Side-chain substitutions in a minibinder against a Thermoprotei nucleotidyltransferase domain

The starting design is a 72-residue helical minibinder that sits, mainly through its third helix, against a nucleotidyltransferase domain-containing protein from Thermoprotei. Every structure and change in binding described here is predicted, not measured.

Target sequence: MARIIEERLRAREGAIQEAREFSDCVSEILEEITAILYGSYARGDFNEWSDIDVLIIAKELPQNPLERLDLIDTCIKRYPRVEPILITVSEFIRMRHKNLAILEALEKGIKLIDRLNIG

Starting binder: MFSEEELEKIAYYLRRFLRKQGLPEVEVDDDLVEEVARRVDPHIPSPEDRDGRLKLRASQFLFVVFLDDLNQ

Structure prediction before any mutation:
Amino acid sequence: MARIIEERLRAREGAIQEAREFSDCVSEILEEITAILYGSYARGDFNEWSDIDVLIIAKELPQNPLERLDLIDTCIKRYPRVEPILITVSEFIRMRHKNLAILEALEKGIKLIDRLNIG
Amino acid sequence: MFSEEELEKIAYYLRRFLRKQGLPEVEVDDDLVEEVARRVDPHIPSPEDRDGRLKLRASQFLFVVFLDDLNQ
Repeated sequence: MARIIEERLRAREGAIQEAREFSDCVSEILEEITAILYGSYARGDFNEWSDIDVLIIAKELPQNPLERLDLIDTCIKRYPRVEPILITVSEFIRMRHKNLAILEALEKGIKLIDRLNIG
Repeated sequence: MFSEEELEKIAYYLRRFLRKQGLPEVEVDDDLVEEVARRVDPHIPSPEDRDGRLKLRASQFLFVVFLDDLNQ
């Protein structure tokens, strides 16, 4: 019992650290970002199959959402467990009161970086 | 162009992502799968870890383009 709980606490802390390292990598490329860990690792109900979900918000990104992933491909390759979503500040403002994942990120998320002070 | 097997993977990733977003009731039909496949195809430059790259691009496209419209 205690060994399983300790293993879960270490796994969660490891995922948070991995998400922070990913976010630092992205920040070196995109500069001023807000990065929020959300999903099962932020809530604490993860399992061994869970992705590490990170929301990245930046002032300017390519309009084509897939080109955004290309910009940070180096970081994605380095941290393959991380599932990022990249949106602009304008998209965040438009979505934040309606999008369930963004609402969860704002309520229960862990801010890894907050250079944009939007939260 | 994606094979039938790869289109089935796209459908699987879209349903999985929708479940994670709290929208398991949103239907993933053939038209959505084909649109995602068409948009994602030019952004998978490496054959290594093709499934992981497909998953991320499908999720990003769905979130930014499709779910934005649904959450209006």

On the binder's third helix, Gln60 hydrogen bonds to the backbone of target Pro65 and Leu86, while Phe63 rests in a largely hydrophobic patch around target Ile85, Ile87 and Ile102. Binder Arg16 and Lys20, on the first helix, join Lys55 in facing an acidic cluster of target Asp51, Asp53 and Glu83. All substitutions are in the binder.

The first candidate pairs p.Gln60Phe with p.Phe61Trp on the third helix, and the prediction is impaired binding. Phe60 keeps nonpolar contact around target Pro65 and Leu86, and Trp61 settles against target Leu66. A phenyl ring cannot make glutamine's hydrogen bonds, however, and their loss plausibly outweighs the added packing.

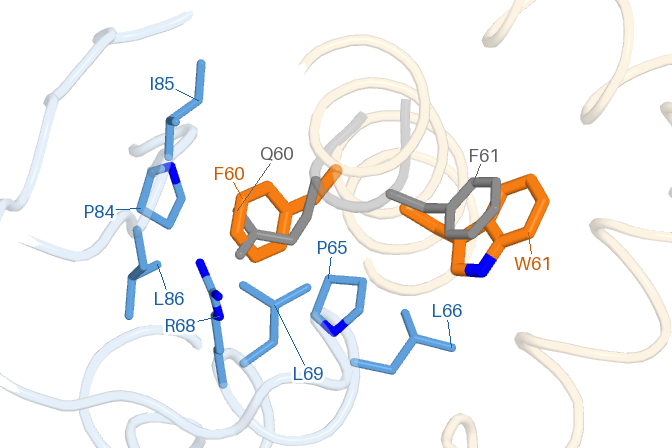
Substitutions p.Gln60Phe and p.Phe61Trp near target Pro65, Leu66 and Leu86, with old side chains gray, new ones orange and target residues blue. These views use one predicted model apiece and draw its polar contacts as dashes; the text goes by what most predictions agree on, which may be fewer bonds.

For the loop substitution p.Pro45Lys, the predicted change in binding is an increase. Neither residue holds a lasting contact with the target, but binder Arg53 gains a salt bridge to target Asp70, and Arg57 gains one to target Asp73. Releasing proline's backbone constraint or adding positive charge may help indirectly. This becomes the running best.

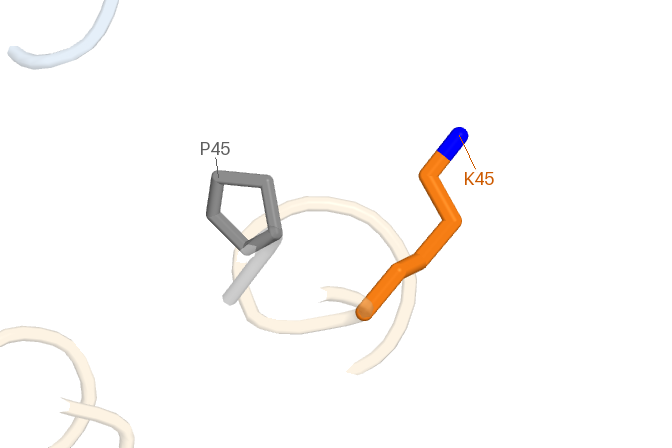
Substitution p.Pro45Lys, with no target residue near enough to draw.

In terms of predicted binding, p.Arg53Lys, p.Lys55Arg and p.Gln60Lys make the binder far inferior to the running best. The original third-helix residues supply salt bridges and backbone hydrogen bonds, but this candidate cannot be placed reliably, so its contacts are unknown. Putting lysine's charge among the nonpolar target residues around binder position 60 is one possible cause.

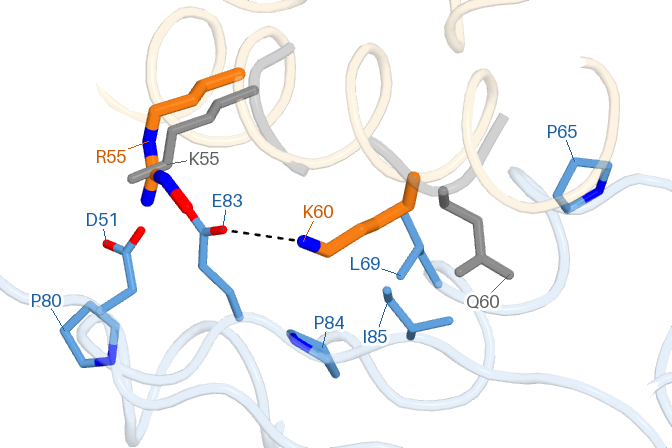
Substitutions p.Gln60Lys and p.Lys55Arg with target Asp51, Pro65, Leu69 and Glu83.

Combining p.Gln60Phe, p.Phe63Trp and p.Asp68Gln gives what is expected to be a much worse binder. Position 60 again loses its hydrogen bonds, Trp63 lacks phenylalanine's contact with target Met95, and neutral Gln68 gives up both Met95 and the salt bridge to target Arg94. With so much of the third helix altered, the blame cannot be divided.

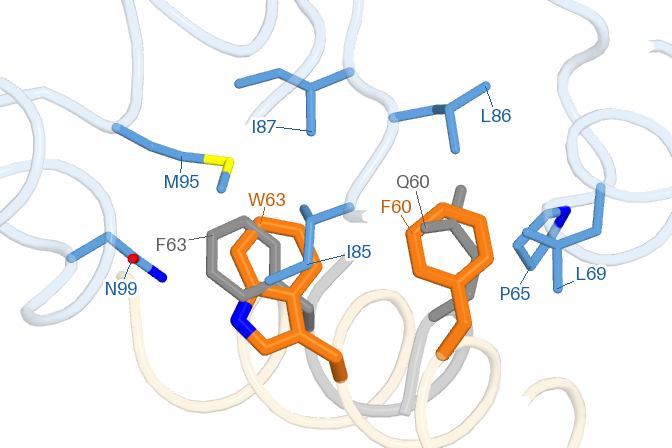
Substitutions p.Gln60Phe and p.Phe63Trp with target Pro65, Ile85, Leu86 and Met95.

Next come p.Val40Ile on the second helix and p.Phe66Val and p.Asn71Leu on the third: a predicted impairment. Ile40 meets target Leu66 as valine does, position 66 stays out of contact, and Leu71 touches target Asn99 as well as Lys98. These local contacts explain little, though elsewhere binder Arg16 loses its salt bridge to target Glu83, and Arg57 its bridge to target Asp73.

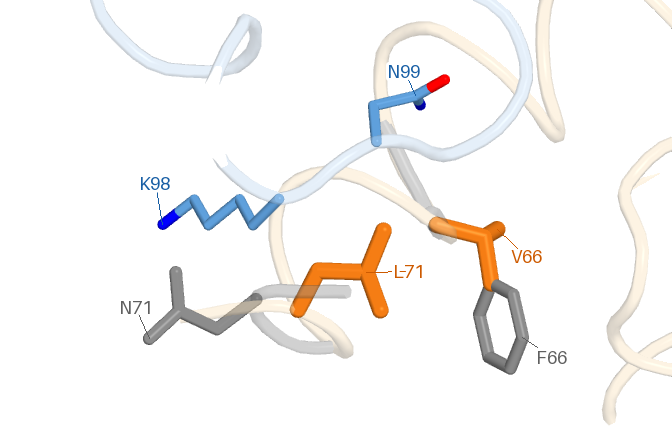
Substitutions p.Asn71Leu and p.Phe66Val with target Lys98 and Asn99.

The computed change in binding for p.Val40Phe, p.Lys55Asn and p.Phe63Tyr is a large decrease. In the running best, these positions touch target Leu66, the acidic cluster and the hydrophobic patch, respectively. No dependable arrangement emerges for the candidate, so crowding by Phe40, the lost charge at 55 and a poorly accommodated hydroxyl at 63 remain guesses.

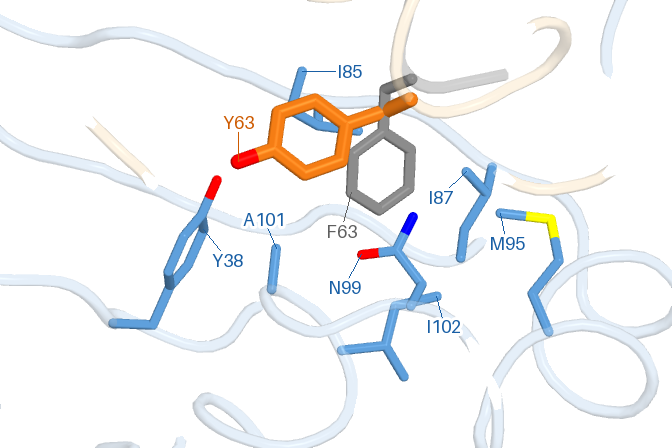
Substitution p.Phe63Tyr with target Ile85, Ile87, Asn99 and Ile102.

For binding the target, p.Leu23Tyr and p.Ser59Leu are predicted to make the binder superior to the running best. Loop residue Leu23 only grazes target Leu100, whereas Tyr23 lies against it and hydrogen bonds to its backbone, a pairing suited to a ring bearing a hydroxyl. Leu59 reaches target Glu83, and binder Gln21 gains a hydrogen bond to target Tyr38. Both substitutions carry forward, their separate contributions unresolved.

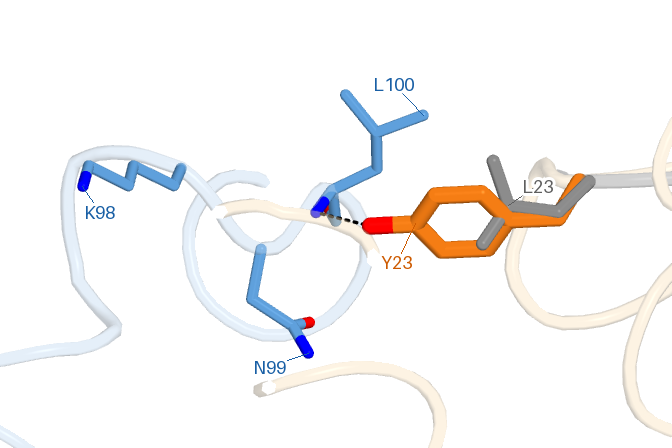
Substitution p.Leu23Tyr beside target Lys98, Asn99 and Leu100.

On its own, p.Lys20Tyr is modelled as a worse binder. Lys20 forms salt bridges with target Asp51, Asp53 and Glu83, while Tyr20 offers only a hydrogen bond from its backbone to target Arg43. A neutral ring appears to be a poor replacement for a positive charge among carboxylates.

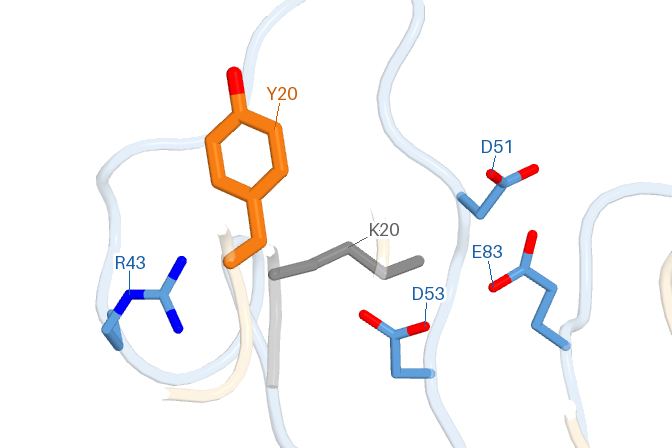
Substitution p.Lys20Tyr with target Arg43, Asp51, Asp53 and Glu83.

With p.Arg57Met and p.Phe63Ile, the expected effect on binding is an impairment. Met57 stays against target Leu66 and Leu69 but drops the salt bridges to target Asp70 and Asp73. Ile63 retains target Ile85 while losing Ile87, Asn99 and Ile102, which suggests that a smaller, branched side chain cannot span the patch.

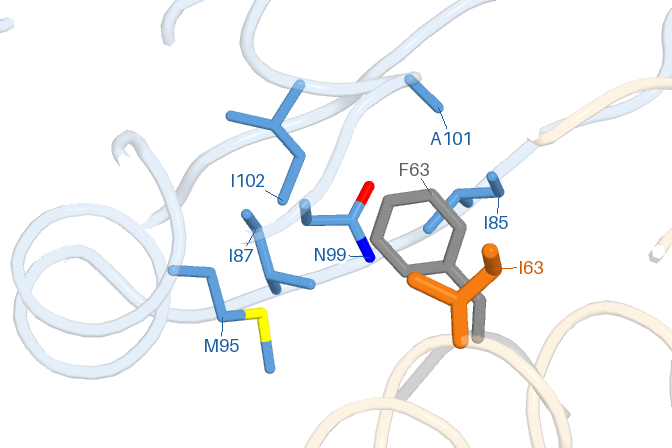
Substitution p.Phe63Ile with target Ile85, Ile87, Asn99 and Ile102.

For p.Leu67Thr, late in the third helix, predicted binding decreases. Both side chains merely brush target Asn99, so the direct contact does not explain it. The cost may be indirect, since binder Tyr23 loses its hydrogen bond to target Leu100 and binder Lys20 its salt bridge to target Asp51.

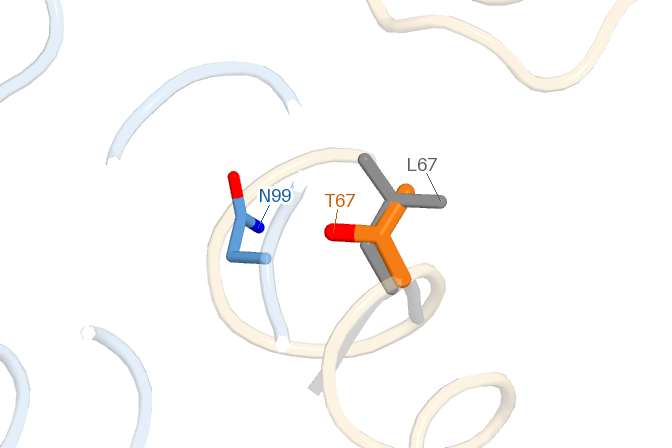
Substitution p.Leu67Thr beside target Asn99.

In computed binding, the third-helix substitutions p.Gly52His, p.Arg57Leu and p.Leu59Gly put the binder ahead of the running best. Where glycine has no stable contact, His52 rests on target Pro80 and hydrogen bonds to its backbone. Leu57 gives up arginine's salt bridges but keeps target Leu66 and Leu69, natural partners for a hydrophobic side chain. Gly59 loses the contact with target Glu83. The new hold on target Pro80 may outweigh these losses, though no substitution is isolated. All three carry forward.

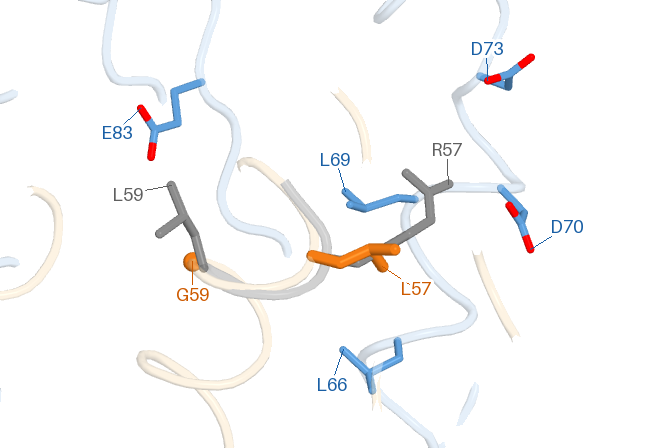
Substitutions p.Arg57Leu and p.Leu59Gly with target Leu66, Leu69, Asp70, Asp73 and Glu83.

The candidate with p.Lys20Tyr and p.Val64Trp is predicted to be a much worse binder. Trp64 keeps valine's contact with target Pro65 and adds Glu91, but Tyr20 abandons the acidic cluster, and binder Tyr23 comes away from target Leu100. The lost charge probably hurts again, and the bulky tryptophan may add to the damage.

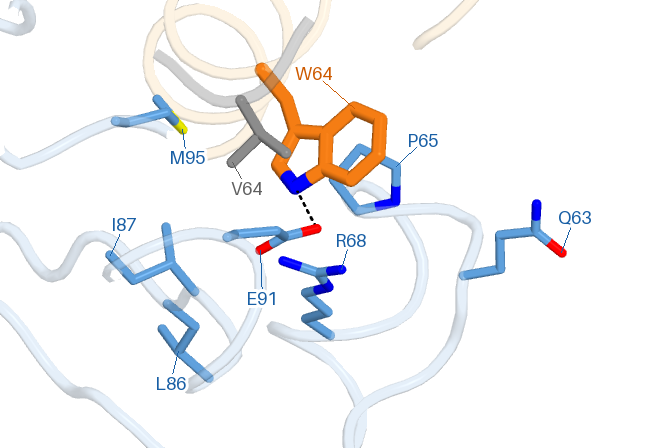
Substitution p.Val64Trp with target Pro65, Glu91 and Met95.

Tried alone, p.Asn71Leu is a predicted wash. Near the binder's C terminus, Asn71 touches target Lys98 and makes a backbone hydrogen bond to it. Leu71 lacks that bond but contacts both target Lys98 and Asn99, apparently an even trade. The running best keeps asparagine.

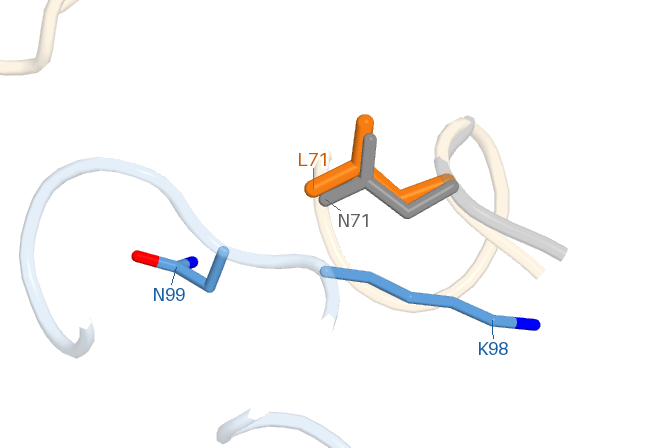
Substitution p.Asn71Leu beside target Lys98 and Asn99.

For p.Arg39Ala together with p.Asn71Leu, the computed change in binding is essentially none. Leu71 makes the same trade, and on the second helix both Arg39 and Ala39 only skim target Leu66. The arginine seems to contribute little to the interface, and neither substitution is kept.

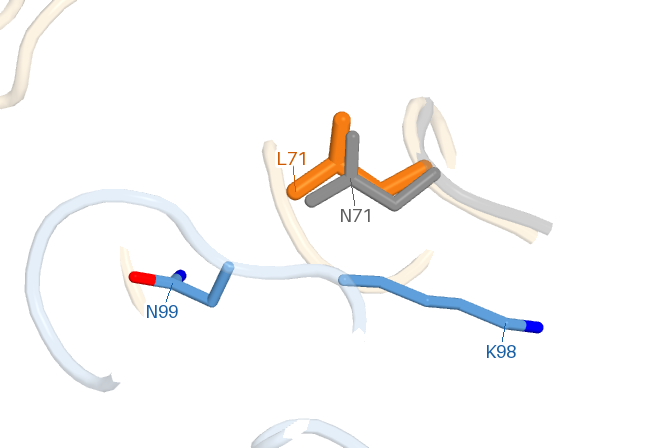
Substitution p.Asn71Leu in this candidate, with target Lys98 and Asn99.

As for binding the target, p.Tyr23Met, p.Gln60Met and p.Phe63Tyr are expected to leave the binder far behind the running best. Met23 loses hold of target Leu100, and Met60 touches more of the target but forfeits the backbone hydrogen bonds. Tyr63 keeps phenylalanine's contacts and adds a hydrogen bond to target Asn99, which apparently cannot make up for those losses.

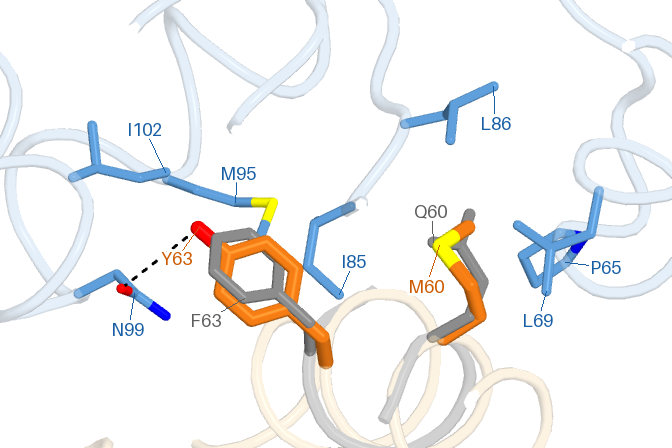
Substitutions p.Gln60Met and p.Phe63Tyr with target Pro65, Leu86, Asn99 and Ile102.

With p.Tyr12Phe, p.Gln21His and p.Glu34Gln, the prediction is a neutral change. Binder positions 12 and 34 have no persistent target contact before or after. On the first helix, His21 preserves glutamine's hydrogen bond to target Tyr38 and its contact with target Ala101, so it seems to do the same job. The running best stands.

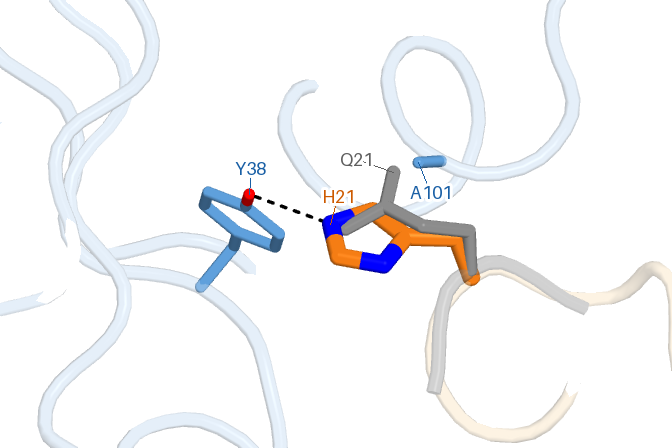
Substitution p.Gln21His with target Tyr38 and Ala101.

Then come p.Arg16His and p.Tyr23Phe: a large predicted impairment. His16, shorter and mostly uncharged, loses arginine's salt bridge to target Asp51. Phe23 lacks tyrosine's hydroxyl and loses both the hydrogen bond and the packing at target Leu100, suggesting that the bond helps seat the ring. Either substitution could account for much of the drop.

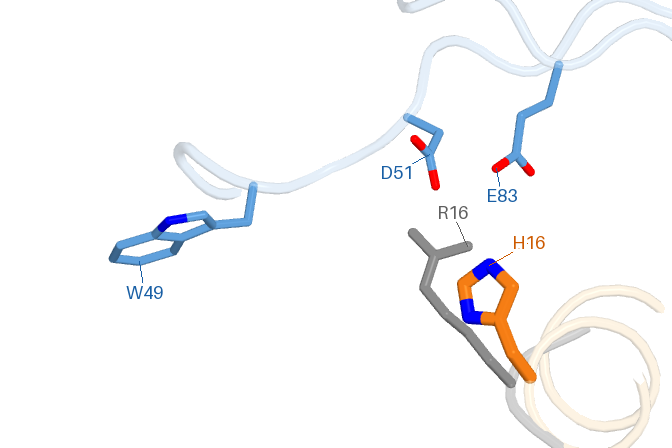
Substitution p.Arg16His with target Trp49, Asp51 and Glu83.

The best design overall carries p.Leu23Tyr, p.Pro45Lys, p.Gly52His, p.Arg57Leu and p.Ser59Gly relative to the start. It is predicted to bind far better than the starting design, and its interface is modelled with confidence.

Final binder: MFSEEELEKIAYYLRRFLRKQGYPEVEVDDDLVEEVARRVDPHIKSPEDRDHRLKLLAGQFLFVVFLDDLNQ

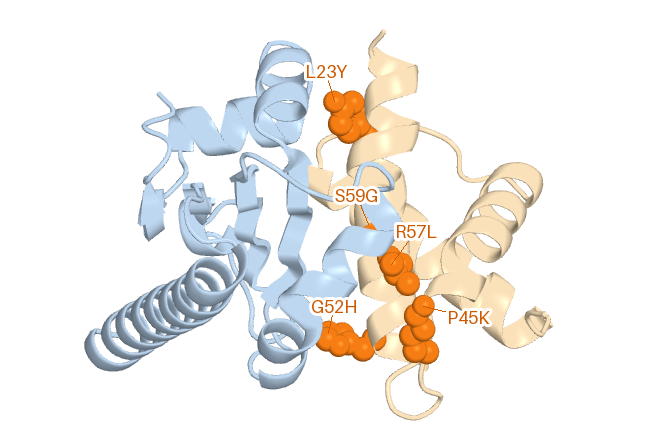
The whole final complex, with the target pale blue, the binder pale orange and side chains that differ from the start as orange spheres.

The predictions favor a binder that combines nonpolar packing with hydrogen bonds to the target's backbone: Gln60 at target Pro65 and Leu86, Tyr23 at target Leu100, and His52 at target Pro80. They also favor Phe63 across the hydrophobic patch and positive side chains toward the acidic cluster, most clearly Lys20, with Arg16 and Lys55 alongside. Binder Arg53 pairs with target Asp70 and Asp73, and binder Asp68 with target Arg94, while leucine appears sufficient at position 57. Lysine is preferred to proline at loop position 45, despite making no steady contact.

The changes to avoid, on these predictions, are removing the charge at binder position 20, putting threonine at 67, and trading backbone hydrogen bonds at 23 or 60 for nonpolar side chains. Every candidate that replaces Tyr23, Gln60 or Phe63 fares worse, although always with other substitutions present. Binder positions 12, 34, 39 and 71 look more tolerant, as does 21 when its hydrogen bond survives, but the changes tried there bring no predicted gain.